Q: The target is transcription and mRNA export factor ENY2, from Brassica.

Target sequence: MVLVESGEKENLMELVRDRLVESGWKDEMRIACREHVKKKGRKDVTVDELIRVITPKGRASVPDAVKEELLNRIQKFIQSAAL

Starting minibinder: DLFEALDRAYAEAIRRLLERRRRRRGRRRHNNHHHHDDSAEAVAQAAIREIDEDEDPDEDERIEFVVEYLDPHEIHELIKSALIEALYRRLASQ

Co-folded model of the target and the binder:
Amino acid sequence: MVLVESGEKENLMELVRDRLVESGWKDEMRIACREHVKKKGRKDVTVDELIRVITPKGRASVPDAVKEELLNRIQKFIQSAAL
Amino acid sequence: DLFEALDRAYAEAIRRLLERRRRRRGRRRHNNHHHHDDSAEAVAQAAIREIDEDEDPDEDERIEFVVEYLDPHEIHELIKSALIEALYRRLASQ
């Protein structure tokens, strides 16, 4: 049984997305992007540069509670799939 | 194969972001993303290049793409990391 075929992938993606929205993570990333563009003083800051600069901040900003909830959910899924 | 399924989901999310962008901008004939099952990273890099090659840059659009890109990217990375950790813990308990 694969994660995609069971529908659990979509459930996990939705769970994490909802938790990140609740925490204000997206708004934090928007603010970080705008601050980077303002700091550079450039109108042509590329998406490539923004991703490179903001990704580590995005990873660091994910609440530990979200990561733990996700891990618990995957552990239960693996145990139920293993017979 | 589980990682492969996550890669496909990530690639699909990026393709949907590009399609939404193309509709919003009213771009003509922008269907040169021929895509056979490219890796998620290849799909992501093609999307980034397409936006950055735009001759008429829009700062707000670029920021919104980054935020929309980070969402599926970080979800993908979080699920992969959690899956690896869960598998490791299962093996350690054997």

A: None of these binders has been made or tested, so every structure and binding effect here is a prediction.

Q: Would you expect L70D to loosen the binder's hold?

A: Yes, the predicted hold is far looser. Binder L70 lies against target W25, M29, I54 and T55, while the aspartate version finds no reliable placement. Burying a charge in that largely hydrophobic patch is probably costly. Leucine stays.

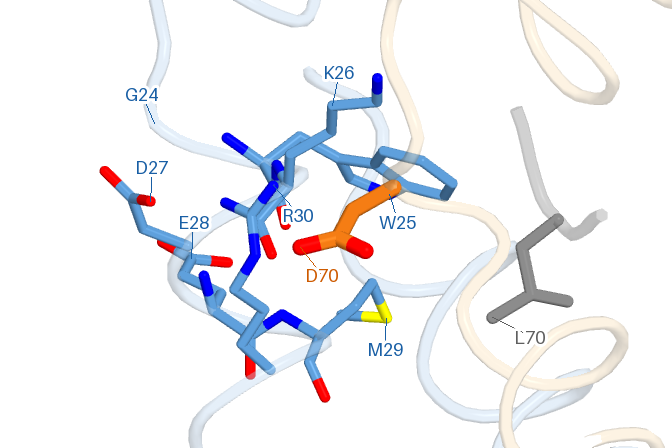
L70D overlaid on the earlier pose near target W25, K26 and M29, with the old side chain gray, the new one orange and target residues blue. The close-ups each come from a single predicted structure, whose polar contacts are dashed; the discussion ignores those that don't recur across predictions.

Q: Is D52E with E74D an upgrade?

A: No, a predicted downgrade, so both are dropped. Binder D52 hydrogen-bonds to the backbone of target V47 and D48, and binder E74 forms a salt bridge with target R59. The variant's pose is uncertain. Both charges are preserved, so altered reach may matter at either site.

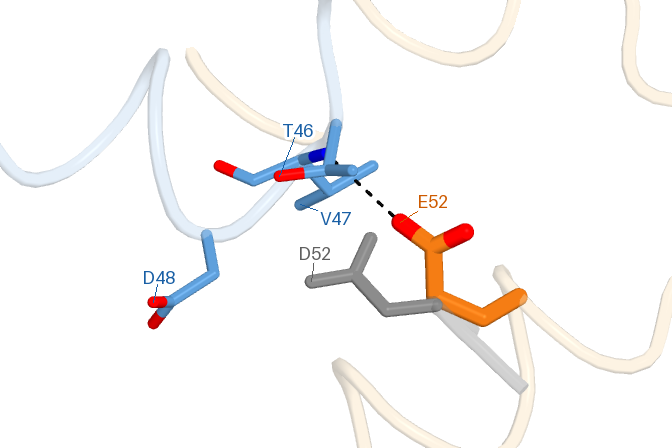
D52E beside target T46, V47 and D48.

Q: Does D52N with R62M do anything to binding?

A: Not really, it is predicted to be neutral, and neither is kept. Asparagine loses the backbone hydrogen bonds and only grazes target T46, V47 and D48. Methionine gives up arginine's bond to the target V45 backbone but reaches target R42 and L50, perhaps compensating.

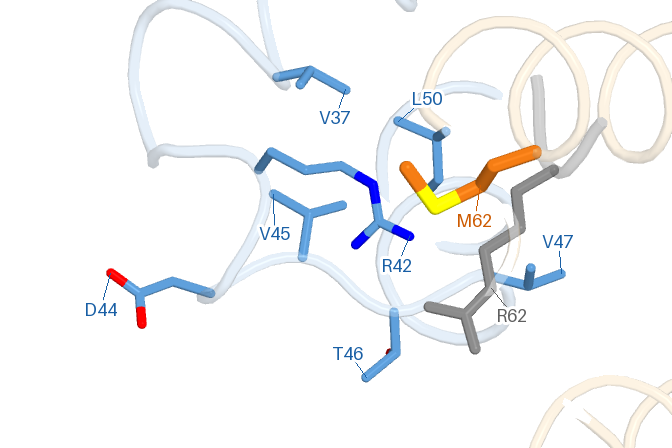
R62M near target R42, V45, V47 and L50.

Q: Rate P57A with D71L: helps, hurts, or neutral?

A: It helps in the predictions, and both enter the working design. Binder D71 forms salt bridges with target R17 and K26. Leucine instead nestles against those residues plus L20 and W25, suggesting that hydrophobic contact is worth more here than charge pairing. Binder loop position 57 has no lasting contact either way, though its contribution cannot be excluded.

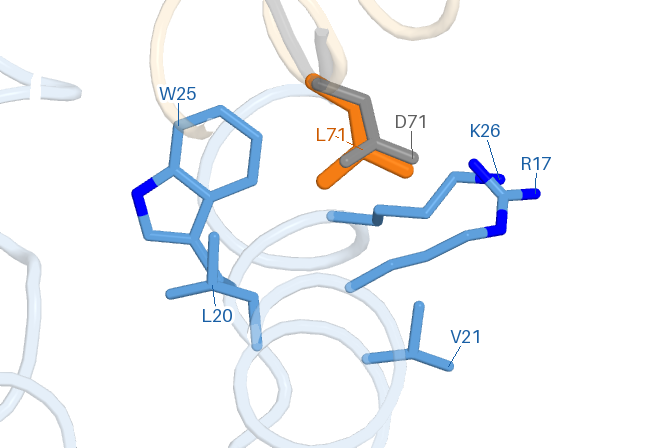
D71L among target R17, L20, W25 and K26.

Q: Does I48S with L78I sacrifice binding strength?

A: Yes, much predicted strength is sacrificed, and neither stays. Binder I48 covers target V47, D48 and I51, whereas small, polar serine reaches only V47. At binder position 78, isoleucine keeps target V62 but trades K67 for L70. Either change could spoil the fit.

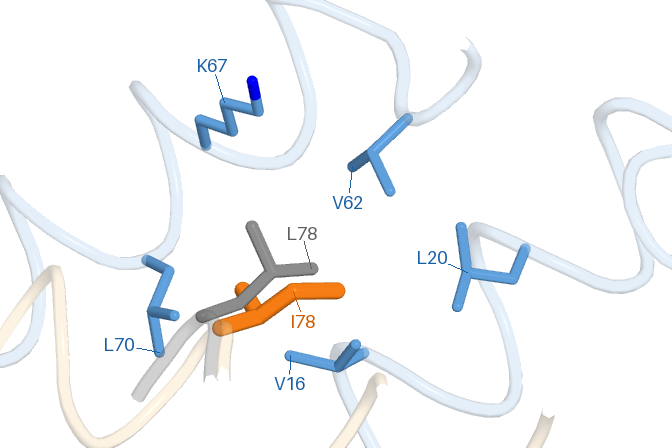
L78I near target V62, K67 and L70.

Q: Would you expect D52N with E64L to loosen the hold?

A: No, the modelled hold is about the same, and the working design stands. This time asparagine hydrogen-bonds to target D48 and the V47 backbone. Leucine loses binder E64's salt bridge to target R30, so that bridge looks dispensable.

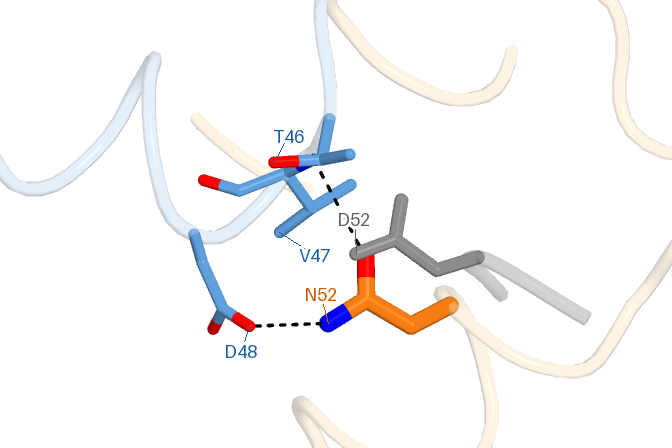
D52N beside target T46, V47 and D48.

Q: Is I48L with L78F an upgrade?

A: No, a large predicted downgrade, and both are discarded. Leucine at 48 loses target I51, phenylalanine at 78 leaves target V62 and K67 for R59, and the binder shifts. Both remain hydrophobic, so shape probably matters at one or both sites.

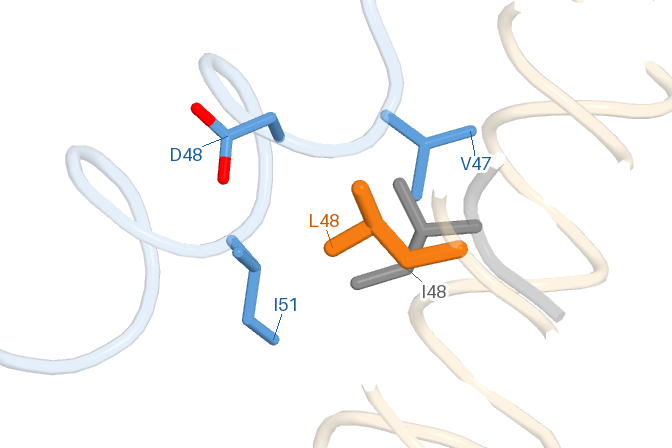
I48L beside target V47, D48 and I51.

Q: Does L71H do anything to binding?

A: Yes, it greatly weakens predicted binding, so leucine remains. Its contacts with target R17, L20, W25 and K26 give way to an uncertain pose. Histidine's rigid, polar ring may offer neither leucine's hydrophobic fit nor the original aspartate's salt bridges.

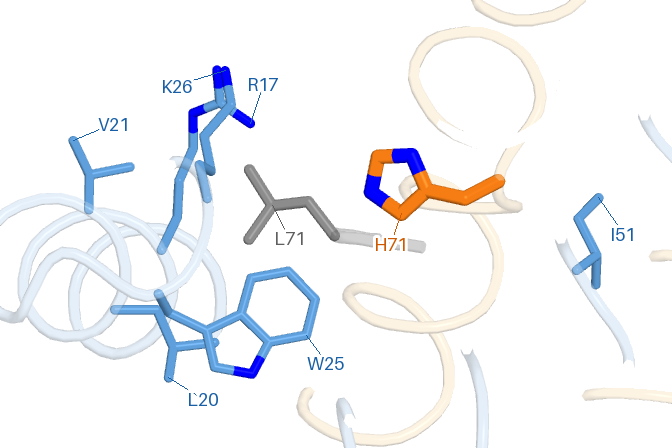
L71H overlaid on the earlier pose among target R17, L20, W25 and K26.

Q: Rate I63E with L70E: helps, hurts, or neutral?

A: It hurts badly in the predictions, and neither is adopted. Binder I63 rests against target C33 and R34, and binder L70 against target W25, I54 and T55. With glutamates, no dependable pose emerges. This echoes L70D, though I63E may share the blame.

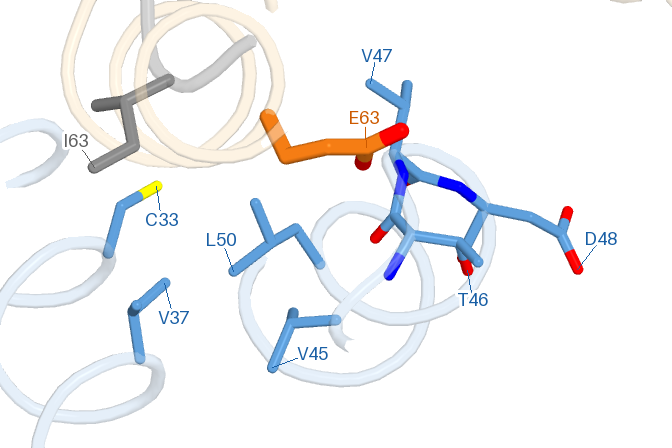
I63E overlaid on the earlier pose near target C33, V37 and L50.

Q: Does A9P sacrifice binding strength?

A: No, predicted strength is preserved, though alanine stays. Proline keeps the contact with target M13 and adds K9. It usually strains a helix, which might offset the added contact.

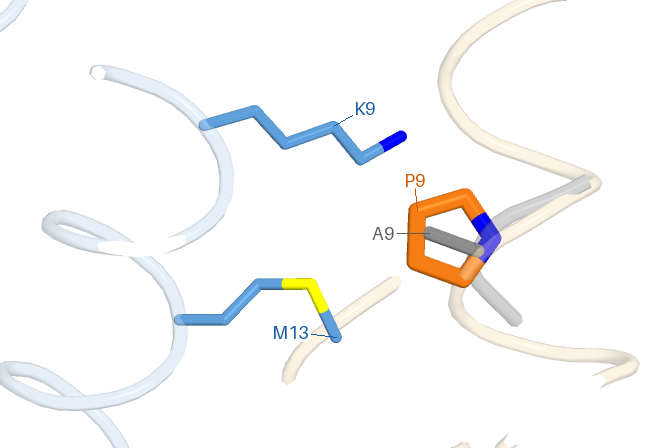
A9P beside target K9 and M13.

Q: Would you expect E64Y to loosen the hold?

A: No, the computed hold is essentially unchanged, and glutamate stays. Tyrosine loses the salt bridge to target R30 and finds no lasting partner. This isolated replacement supports the idea that the bridge adds little.

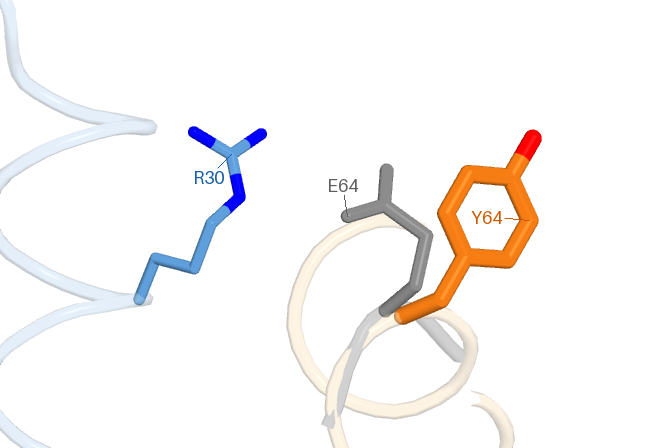
E64Y near target R30.

Q: Is E74M an upgrade?

A: Yes, a predicted upgrade, and it joins the working design. Methionine keeps glutamate's contacts with target W25, R59 and V62, while binder E77 takes over the salt bridge to R59. A flexible nonpolar chain probably suits the tryptophan and valine better.

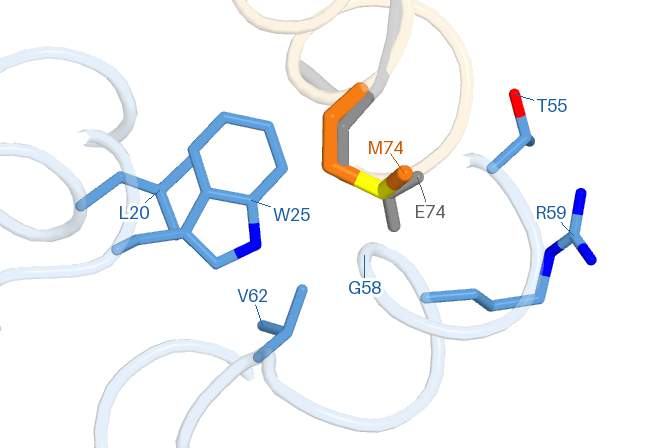
E74M among target W25, R59 and V62.

Q: Does L6V with L70A do anything to binding?

A: Not really, the pair is computed to be neutral and is not kept. Valine loses target K9. Alanine trades target I54 and T55 for W25, while binder V66 picks up I54. The earlier trouble at binder position 70 therefore seems to come from charge more than lost bulk.

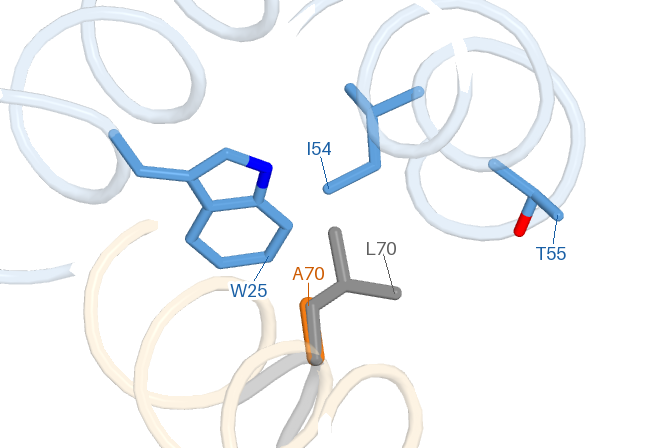
L70A near target W25, I54 and T55.

Q: Rate L2A with I63V: helps, hurts, or neutral?

A: It is predicted to help, and both carry forward. Alanine only brushes target L3 and V4, which leucine lay against, and valine keeps isoleucine's contacts with target C33 and R34. These contacts do not explain the gain.

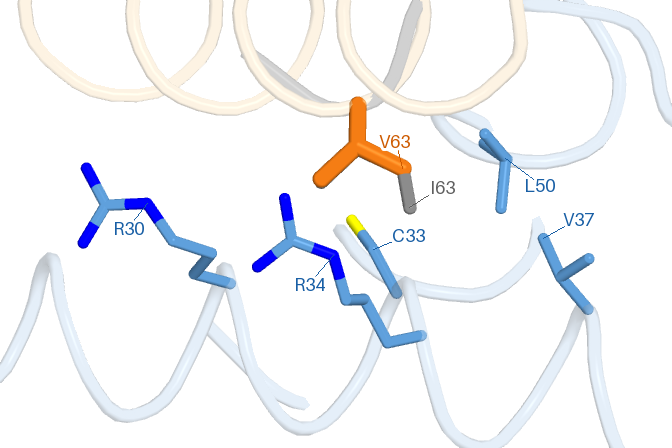
I63V beside target C33 and R34.

Q: Does combining V67Q, I79F and L87Y sacrifice binding strength?

A: No, predicted strength improves, and all three enter the working design. Glutamine loses target M29 but adds a hydrogen bond to the target K26 backbone. Phenylalanine stays among target L12, M13 and L70, exchanging V16 for I74. Tyrosine loses target I78, while binder R89 gains a hydrogen bond to target Q75. The new bonds or the larger hydrophobic side chain at 79 could be responsible.

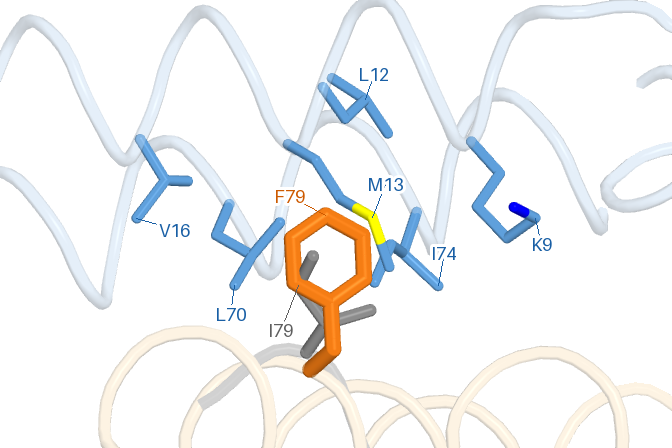
I79F among target L12, M13, V16, L70 and I74.

Q: Would you expect R62I with Q67V to loosen the hold?

A: Yes, the predicted hold loosens, so neither stays. Isoleucine adds target R42 and L50 to arginine's V47 contact. Valine regains target M29 but forfeits the K26 backbone bond. Since methionine at 62 was tolerated, that lost bond is a plausible cause, although isoleucine's branching could also matter.

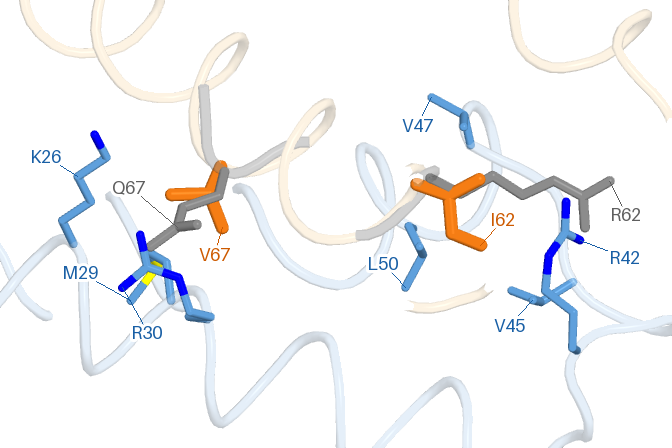
Q67V and R62I near target K26, M29, R42, V47 and L50.

Q: Is the combination of E59D, Y69K and I75V an upgrade?

A: No, a large predicted downgrade, and all are dropped. The shorter aspartate loses binder E59's salt bridge to target R34. Lysine still meets target I51, but puts a charged chain where an aromatic ring was. Valine keeps target M13 and R17 and adds V16. No single cause can be separated out.

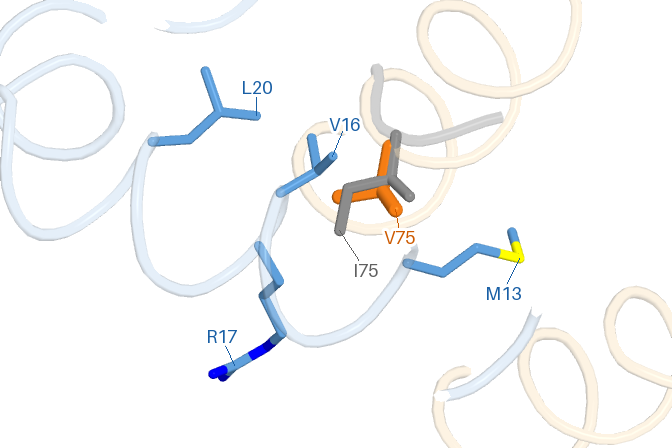
I75V near target M13, V16 and R17.

Q: Does F65Y with E68P do anything to binding?

A: Yes, it sharply weakens predicted binding, and both are rejected. Tyrosine hardly reaches target V47, which phenylalanine lay against. Proline removes the salt bridge to target K26 and may distort the helix carrying most of the binder's interface.

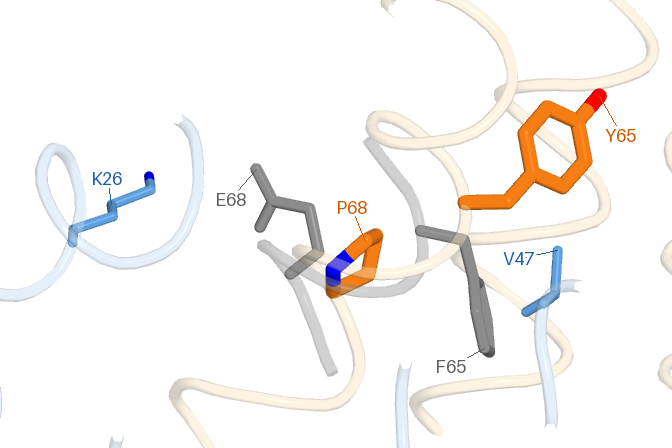
F65Y and E68P near target V47 and K26.

Q: Rate E59Q, D60E and A82G together: helps, hurts, or neutral?

A: Neutral in the predictions, so the working design stands. Glutamine exchanges the target R34 salt bridge for hydrogen bonds to the backbone of target D44 and V45, while position 60 keeps its own bridge to R34. Glycine largely loses alanine's contact with target L70 and L71. Gains and losses may cancel.

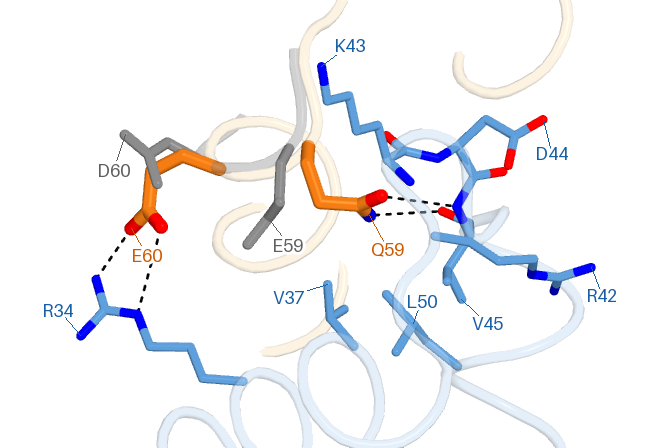
E59Q and D60E near target R34, V37, D44 and V45.

Q: Which design comes out best overall?

A: The one carrying L2A, P57A, I63V, V67Q, D71L, E74M, I79F and L87Y, which is predicted to bind far better than the start.

Final sequence: DAFEALDRAYAEAIRRLLERRRRRRGRRRHNNHHHHDDSAEAVAQAAIREIDEDEDADEDERVEFVQEYLLPHMIHELFKSALIEAYYRRLASQ

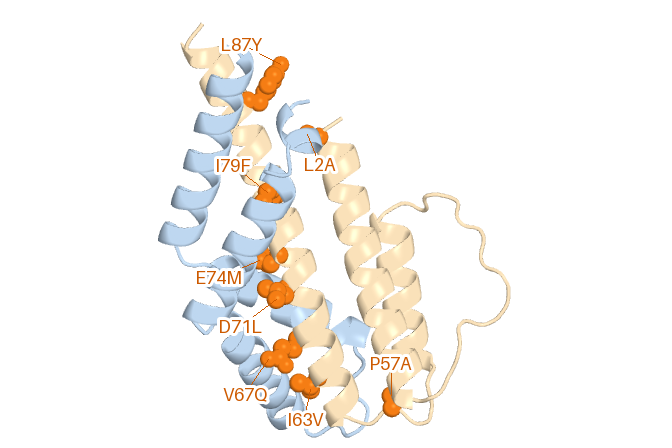
The final complex, with the target pale blue, the binder pale orange and side chains that differ from the start as orange spheres.

Q: What does this target want from a binder?

A: The predictions favor a largely hydrophobic face on the binder's third helix. At its center are leucine at 71 and methionine at 74, both against target W25, and a nonpolar residue at 70, where alanine appears tolerable. Binder V63 and V66 cover target C33, while I75, L78 and F79 extend the face toward target M13, V62 and L70. On the second helix, binder I48 and D52 hold the region around target V47.

Polar groups seem most useful where they meet target backbone, as binder Q67 does, or pair with a nearby charge, as binder E77 does with target R59. The salt bridge from binder position 64 looks optional.

The predictions disfavor an acid at binder position 70 and histidine at 71. With less certainty, because those replacements came in groups, they also argue against reshaping I48 and L78, combining tyrosine at 65 with proline at 68, or making E59D, Y69K and I75V together.